Single replacements in a nanobody against a Leptospirillum copper-binding protein

The target was a copper-binding protein from Leptospirillum, possibly one domain of it: MAGVLGMVLSGTLALADDMGGGMGDMNGMSNMSSGMGSSSSSPAVGHGKGVVKSLDTKAGTVTITHGPIKEFGWKGMTMAFSVKHRSFLSSLKKGEQVQFDVIQDNNGPVITKIEERP

The starting nanobody, numbered sequentially along its chain: QVQLVESVGGLVQPGDSLRLSCAASGPGFSLYNMAWFRQVPGKEREFVSHINRAGLAAYADSVEGRFTISRDSAKRTVYLQMNTLAPEDTAAYYCAAGRNPIFPPDSPKSYDSWGQGTLVTVSS

This is the structural model for those sequences.
């Protein structure tokens, strides 16, 4: 009666709890849970090019007049972006041509990589 | 569901300034991204400006440097300060609101609530 075995099935305890995630393997959901920093290169990254219009080092933002960002369906516009690391701002100047990577976050777009273009 | 009411627009001379306001009623103003669009009869709505829930602004190239968007959470109001107006700024101006921060700010489809519009005329 060691449903044991049989039930290792149920027993493994571990399983039942994960079933909540029901949809997943679950465990699975490792990819969900590893929603992962490691996939921070995720498909949600936009790529932009533009000209630095202004910098606000206290707010941690840069305003860029940029072309389309195809991954997001954005047309060209002038927009303020937060930066992932404030040190990005110290290497930028108004008027510089830049290329950048951007993600969308609940509080708006965040630049995760930016560099001067030649 | 938010309801939006724009201030009365006006007839102004080239070079003048005008400030529009858009009062929002309903819960959750702090969760909304707000925008202004404009439309000339016979043309599609044109993006003017956007301000997200965190206060970060975006502008169409045609108004950048002349228009400023801002928001006041205490008054549940968004503003469009329009400076150096020109005849090409003549349009019906619409306030818009949307809650999804991932949709493109310059697309009308990103916004699910709209004001009735207010006419701004810049004499030619």
């Amino acid at each position: 009666m060691a449903g044991v075995l049989g039930m290792v099935l149920s027993g493994t305890l571990a399983l039942a709890d994960d079933m909540g995630g029901g949809m997943g393997d679950m465990n699975g959901m490792s990819n969900m849970s590893s929603g992962m920093g490691s996939s921070s290169s995720s498909p949600a990254v936009g790529h932009g090019k533009g000209v630095v219009k202004s910098l606000d080092t206290k707010a941690g933002t840069v305003t860029i007049t940029h072309g389309p960002i195809k991954e997001f369906g954005w047309k060209g516009m002038t927009m303020a972006f937060s930066v992932k690391h404030r040190s990005f701002l110290s290497s930028l100047k108004k008027g510089e041509q830049v290329q950048f990577d951007v993600i969308q976050d609940n509080n708006g777009p965040v630049i995760t990589k930016i560099e001067e273009r030649p | 569901q938010v309801q939006l009411v724009e201030s009365v627009g006006g007839l102004v001379q080239p070079g003048d300034s005008l400030r529009l306001s858009c009062a929002a009623s309903g819960p959750g103003f702090s969760l909304y991204n707000m925008a202004w669009f404009r439309q000339v009869p016979g043309k599609e709505r044109e993006f003017v400006s956007h301000i997200n829930r965190a206060g970060l602004a975006a502008y169409a190239d045609s108004v950048e440097g002349r228009f400023t968007i801002s928001r006041d959470s205490a008054k549940r109001t968004v503003y469009l300060q329009m400076n150096t107006l020109a005849p090409e700024d003549t349009a019906a101006y619409y306030c818009a609101a949307g809650r999804n921060p991932i949709f493109p700010p310059d697309s009308p489809k990103s916004y699910d609530s709209w004001g009735q519009g207010t006419l701004v005329t810049v004499s030619s």

All structures and outcomes here came from computational prediction, and none was measured in a laboratory.

The first candidate, A57I in CDR2, came out behind the starting design in the prediction. Isoleucine kept alanine's backbone-to-backbone hydrogen bond with target A80, but the pose shifted: binder L56 lost its packing on target A80, while binder P105 gained contact with target M79. The larger, branched side chain may have unsettled its neighbor. The starting design remained the parent, the best design so far.

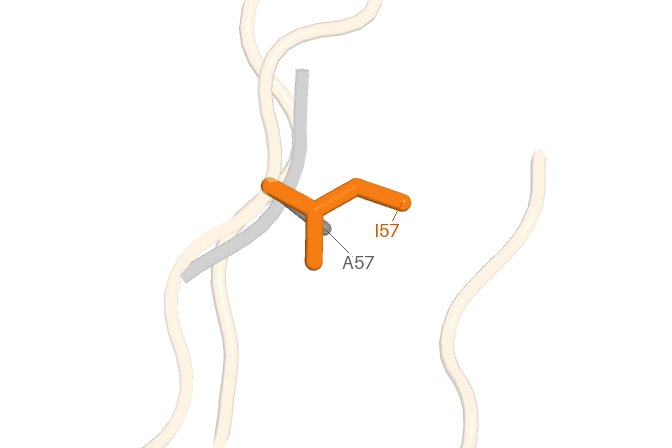
A57I, with the old side chain in gray and the new one in orange; target residues are blue in these close-ups, though none is near enough to be drawn here. Each close-up shows one of several predicted models, with close polar atoms joined by dashes; the discussion ignores those that don't recur across predictions.

P105N, in CDR3, was a far poorer predicted binder than the parent. Proline had rested against target W74 and M77, whereas asparagine made no steady contact. Binder F103 and P104 found new contacts, but several others along the loop disappeared, including the backbone hydrogen bond from binder I102 to target Q104. Proline's rigid, nonpolar ring probably both suited this greasy patch and held the loop in shape.

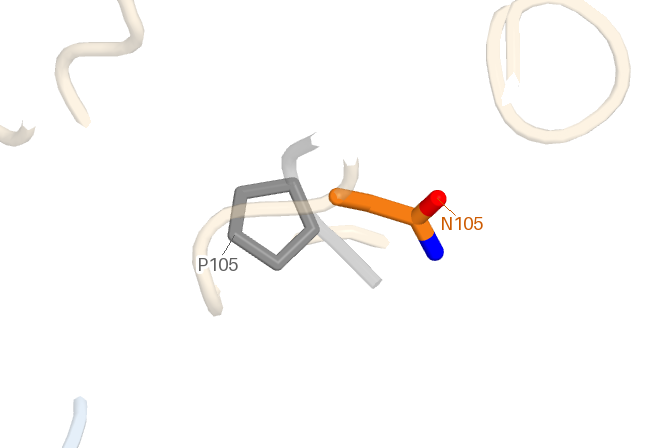
P105N, with no target residue close enough to be drawn.

Y59F, in CDR2, scored about level with the parent, which was retained. Tyrosine and phenylalanine made the same backbone-to-backbone hydrogen bond with target T78. Since that bond does not involve the side chain, the tyrosine hydroxyl appeared dispensable.

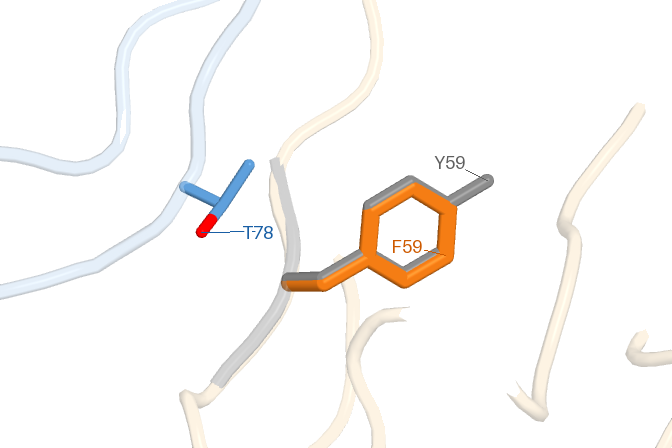
Y59F beside target T78.

The CDR2 replacement R53Y was expected to reduce affinity greatly. Arginine had only grazed target N106 and N107, while tyrosine packed against N107 and hydrogen-bonded to it. These added contacts did not explain the result.

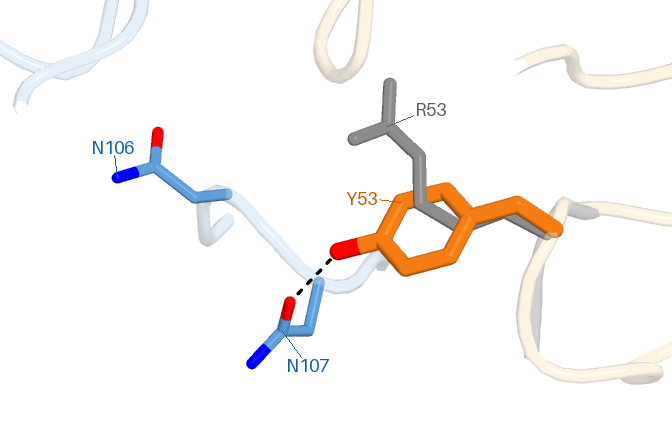
R53Y with target N106 and N107.

With Y59I, predicted affinity was essentially unchanged, and so the parent stayed. Isoleucine preserved the backbone bond to target T78 and also packed against that residue, and in the shifted pose binder A58 reached target M77. Together with Y59F, this suggested that position 59 contributed mainly through its backbone and did not need an aromatic ring.

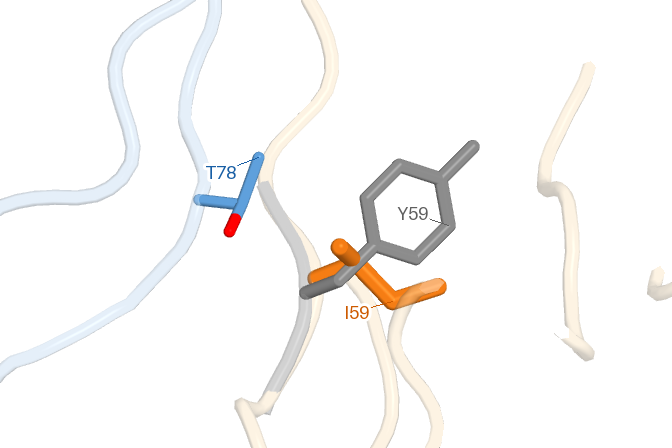
Y59I next to target T78.

A57P came out ahead in the prediction and became the parent. The pose adjusted, and proline retained the backbone hydrogen bond with target A80 while adding packing against it. Proline has no amide hydrogen to donate, but its carbonyl can still accept a bond. Its compact ring may have steadied CDR2 against the target strand in a way that the branched isoleucine could not.

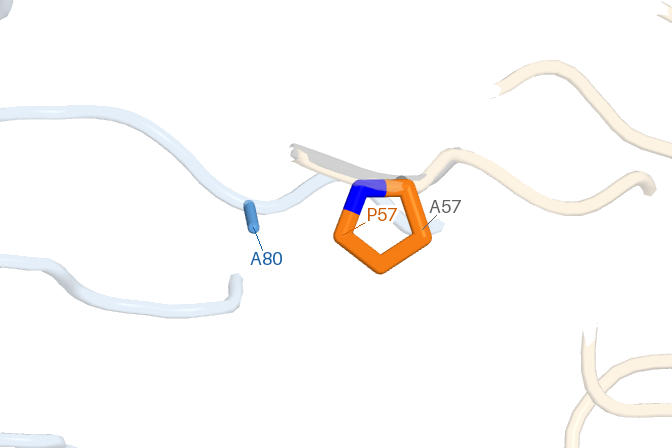
A57P against target A80.

A58W, one residue along in CDR2, scored far below the new parent. Alanine had packed against target M79, but with tryptophan the model could not place the nanobody with confidence. Position 58 lay between two residues that hydrogen-bonded to the target's backbone, so a large ring there plausibly kept the two chains from coming close enough.

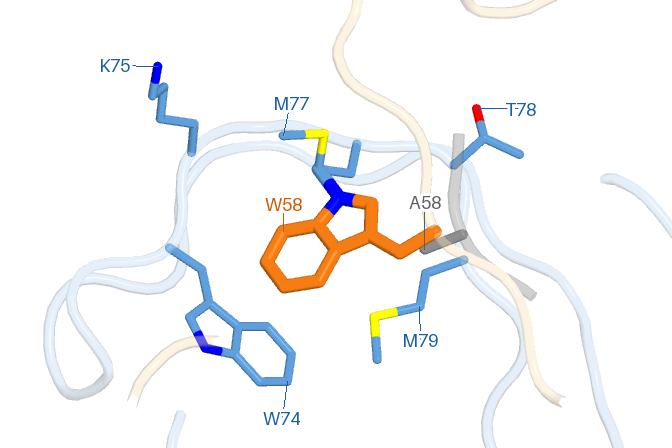
A58W with target W74, K75, M77, T78 and M79.

In CDR3, D106Y fell far behind the parent in the prediction. Aspartate had hydrogen-bonded to the backbone of target K75 and packed on target M77. Tyrosine kept both contacts, added a bond to the backbone of target G73, and packed on target W74 and K75. The pose moved, and binder R53 bonded to the backbone of target N106. The contacts gave no clear reason for the loss, although accommodating the stiff ring may have carried a cost.

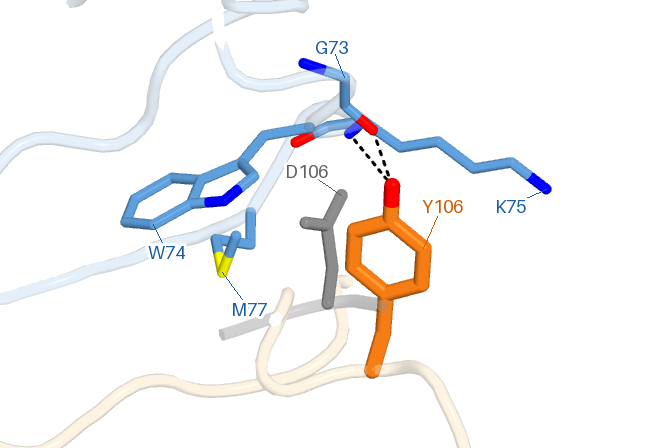
D106Y among target G73, W74, K75 and M77.

P101A, also in CDR3, was neither a better nor a poorer predicted binder, and it was not carried forward. Proline had packed on target N106, whereas alanine, in a shifted pose, only brushed target Q104, D105 and N106. Neither that packing nor the rigidity of this particular proline seemed to matter much.

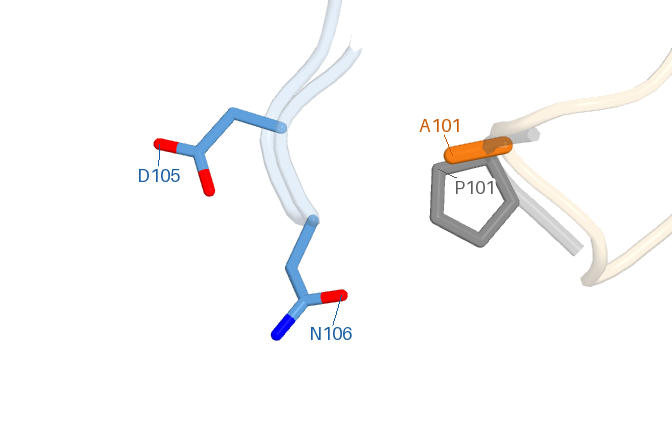
P101A near target D105 and N106.

P105K was expected to reduce affinity sharply. Lysine touched target W74 and M77, as proline had, and reached target M79 as well. As the pose changed, binder R53 gained a bond to the backbone of target N106, but binder P104 lost its packing on target W74. A flexible, charged chain could evidently cover the same patch, but probably without supporting the loop as proline did.

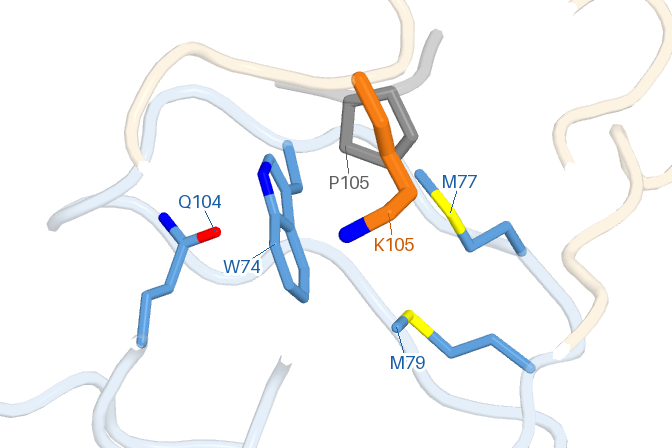
P105K with target W74, M77, M79 and Q104.

P105Y scored far below the parent. Tyrosine packed on target W74 and M79 instead of W74 and M77, and the altered pose again cost binder P104 its contact with target W74. Polar, charged and aromatic replacements at position 105 had now each disturbed the contacts of the preceding residue, which pointed to a role for proline in shaping the loop.

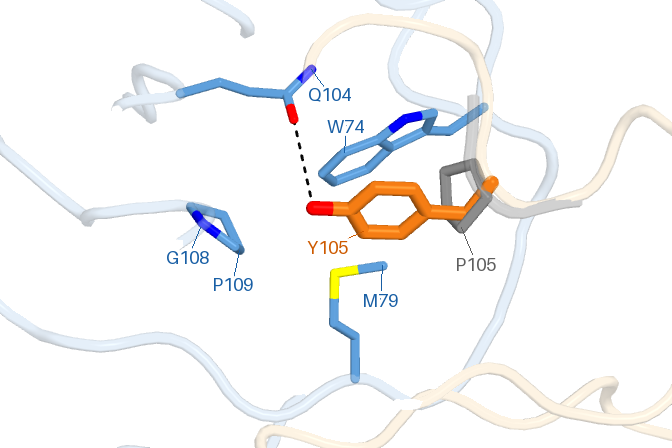
P105Y with target W74, M79, Q104, G108 and P109.

The neighboring CDR3 replacement, P104N, was a better predicted binder and took over as the parent, with A57P retained. Proline had simply packed on target G73 and W74. Asparagine kept the W74 packing and hydrogen-bonded to the backbone of G73, and in the new pose binder F103 gained a backbone bond to target W74. Asparagine offers hydrogen-bond donors that proline lacks, and its greater freedom may have let the loop settle against this part of the target.

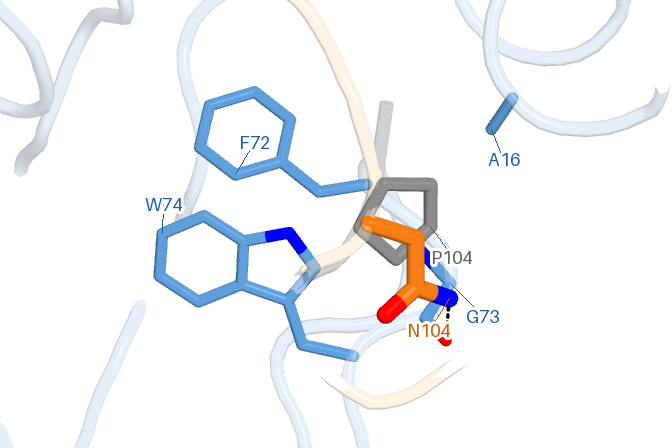
P104N with target A16, F72, G73 and W74.

D106Q was expected to enhance affinity, and it joined A57P and P104N in the parent. Aspartate had been bonding to the backbone of target K75 and packing on K75 and M77. Glutamine did all of this and also bonded to the backbone of target G76. With the shift in pose, binder F103 gained packing on target Q104, while binder P101 lost target N106 and binder P105 lost target M77. Tyrosine had also added bonds here, so the advantage may have lain in a slender, flexible amide that could reach the target's backbone without a bulky ring.

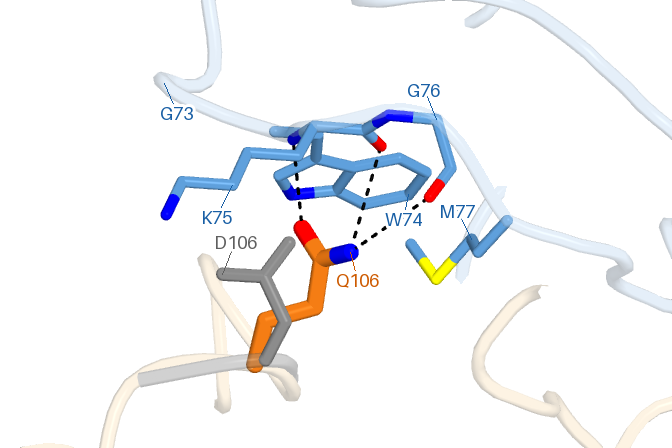
D106Q with target G73, W74, K75, G76 and M77.

Back in CDR2, L56V was a much poorer predicted binder than the parent. Leucine had spanned target T61 and A80, but valine, one carbon shorter, touched only A80, and the pose shifted. Both side chains are hydrophobic, so the difference probably came from leucine's reach and shape.

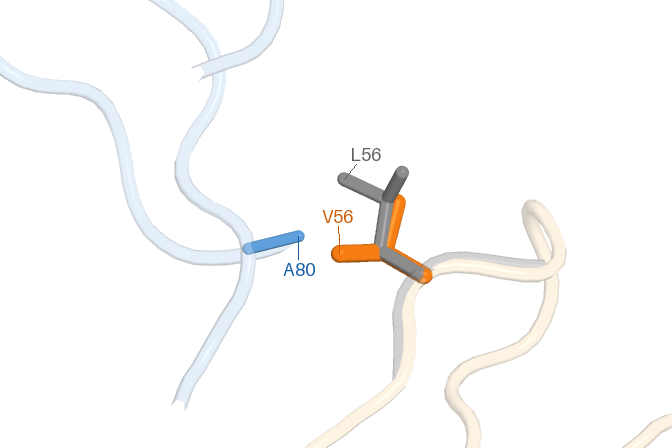
L56V beside target A80.

For F103L, in CDR3, the prediction was about even, leaving the parent in place. Leucine lost phenylalanine's packing on target Q104, yet the backbone hydrogen bonds to target W74 and Q104 survived the change in pose. Like position 59, this position appeared to work mostly through its main chain.

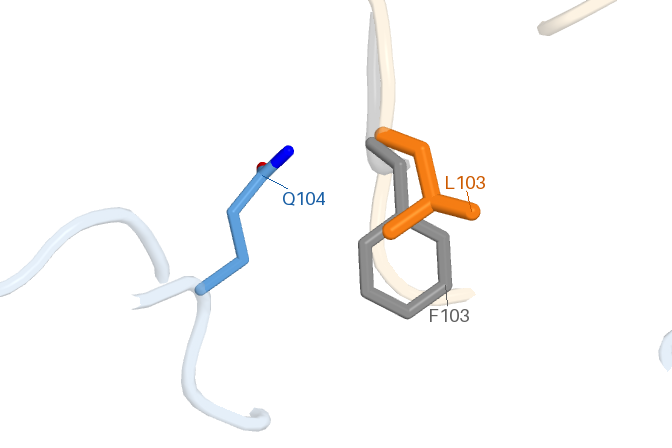
F103L next to target Q104.

N33H, in CDR1, scored about the same as the parent and was not kept. Asparagine had made no steady contact with the target. Histidine bonded to the backbone of target N106 and packed on target N107, which binder N52 also packed against in the shifted pose. New polar contacts on a target loop may have done little more than repay the cost of displacing water.

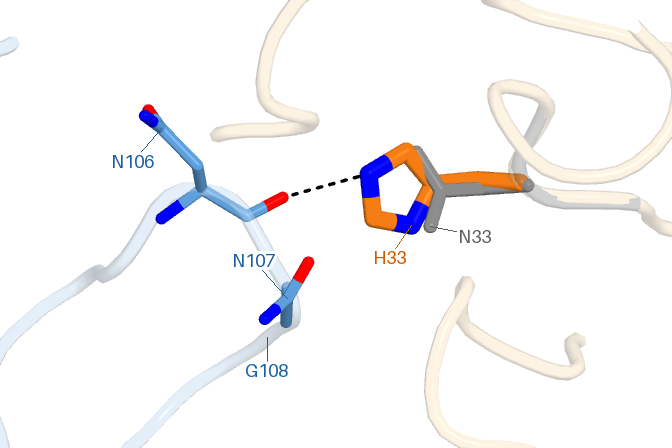
N33H with target N106, N107 and G108.

A58H came out far behind in the prediction. In place of alanine's packing on target M79, histidine left the complex without any reliable pose, just as tryptophan had. Two rings of different size and polarity giving the same result suggested that this CDR2 position had very little room.

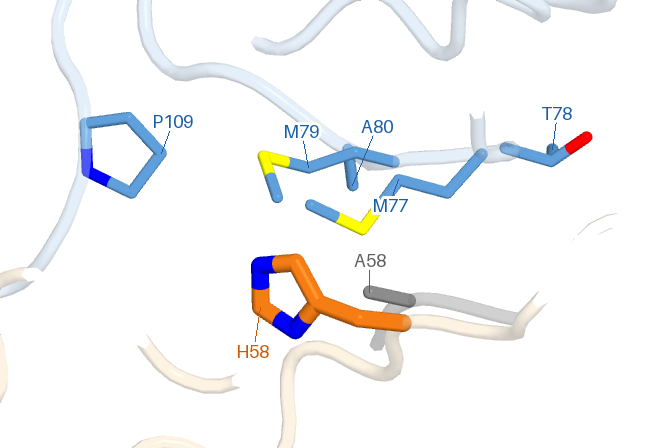
A58H with target M77, T78, M79, A80 and P109.

The best design overall was A57P+P104N+D106Q, a far better predicted binder than the starting nanobody, with a confidently modelled interface. Its sequence was: QVQLVESVGGLVQPGDSLRLSCAASGPGFSLYNMAWFRQVPGKEREFVSHINRAGLPAYADSVEGRFTISRDSAKRTVYLQMNTLAPEDTAAYYCAAGRNPIFNPQSPKSYDSWGQGTLVTVSS

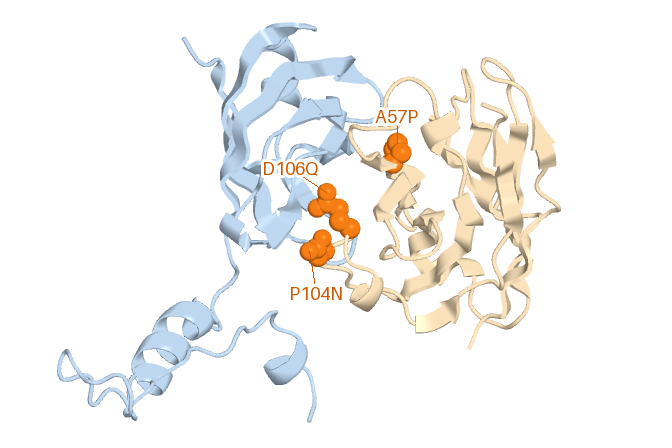
The whole final complex, with the target in pale blue, the binder in pale orange and the side chains that differ from the start as orange spheres.

The predictions favored a binder that followed the target's backbone closely from G73 to A80. In CDR2, binder positions 57 and 59 made backbone bonds to target A80 and T78. Proline was preferred at 57, while 59 accepted tyrosine, phenylalanine or isoleucine. Between them, a small alanine at 58 fitted against target M79, and leucine at 56 supplied the hydrophobic reach to target T61 and A80. Binder N52 bonded to the backbone of target N107, and framework E64 formed a salt bridge with target K53, although neither binder residue was varied.

In CDR3, the predictions favored amide side chains at binder positions 104 and 106, with asparagine bonding to the backbone of target G73 and glutamine to that of K75 and G76. Proline at 105, resting on target W74, did much better than every alternative tried. Position 103 bonded through its backbone to target W74 and Q104 with either phenylalanine or leucine.

The changes to avoid, by these predictions, were large rings at binder position 58, tyrosine at 53 or 106, a shorter side chain at 56, isoleucine at 57 and the loss of proline at 105. Extra contacts alone were a poor guide, and the favored replacements were those that added packing or a hydrogen bond while preserving the close fit to the target's backbone.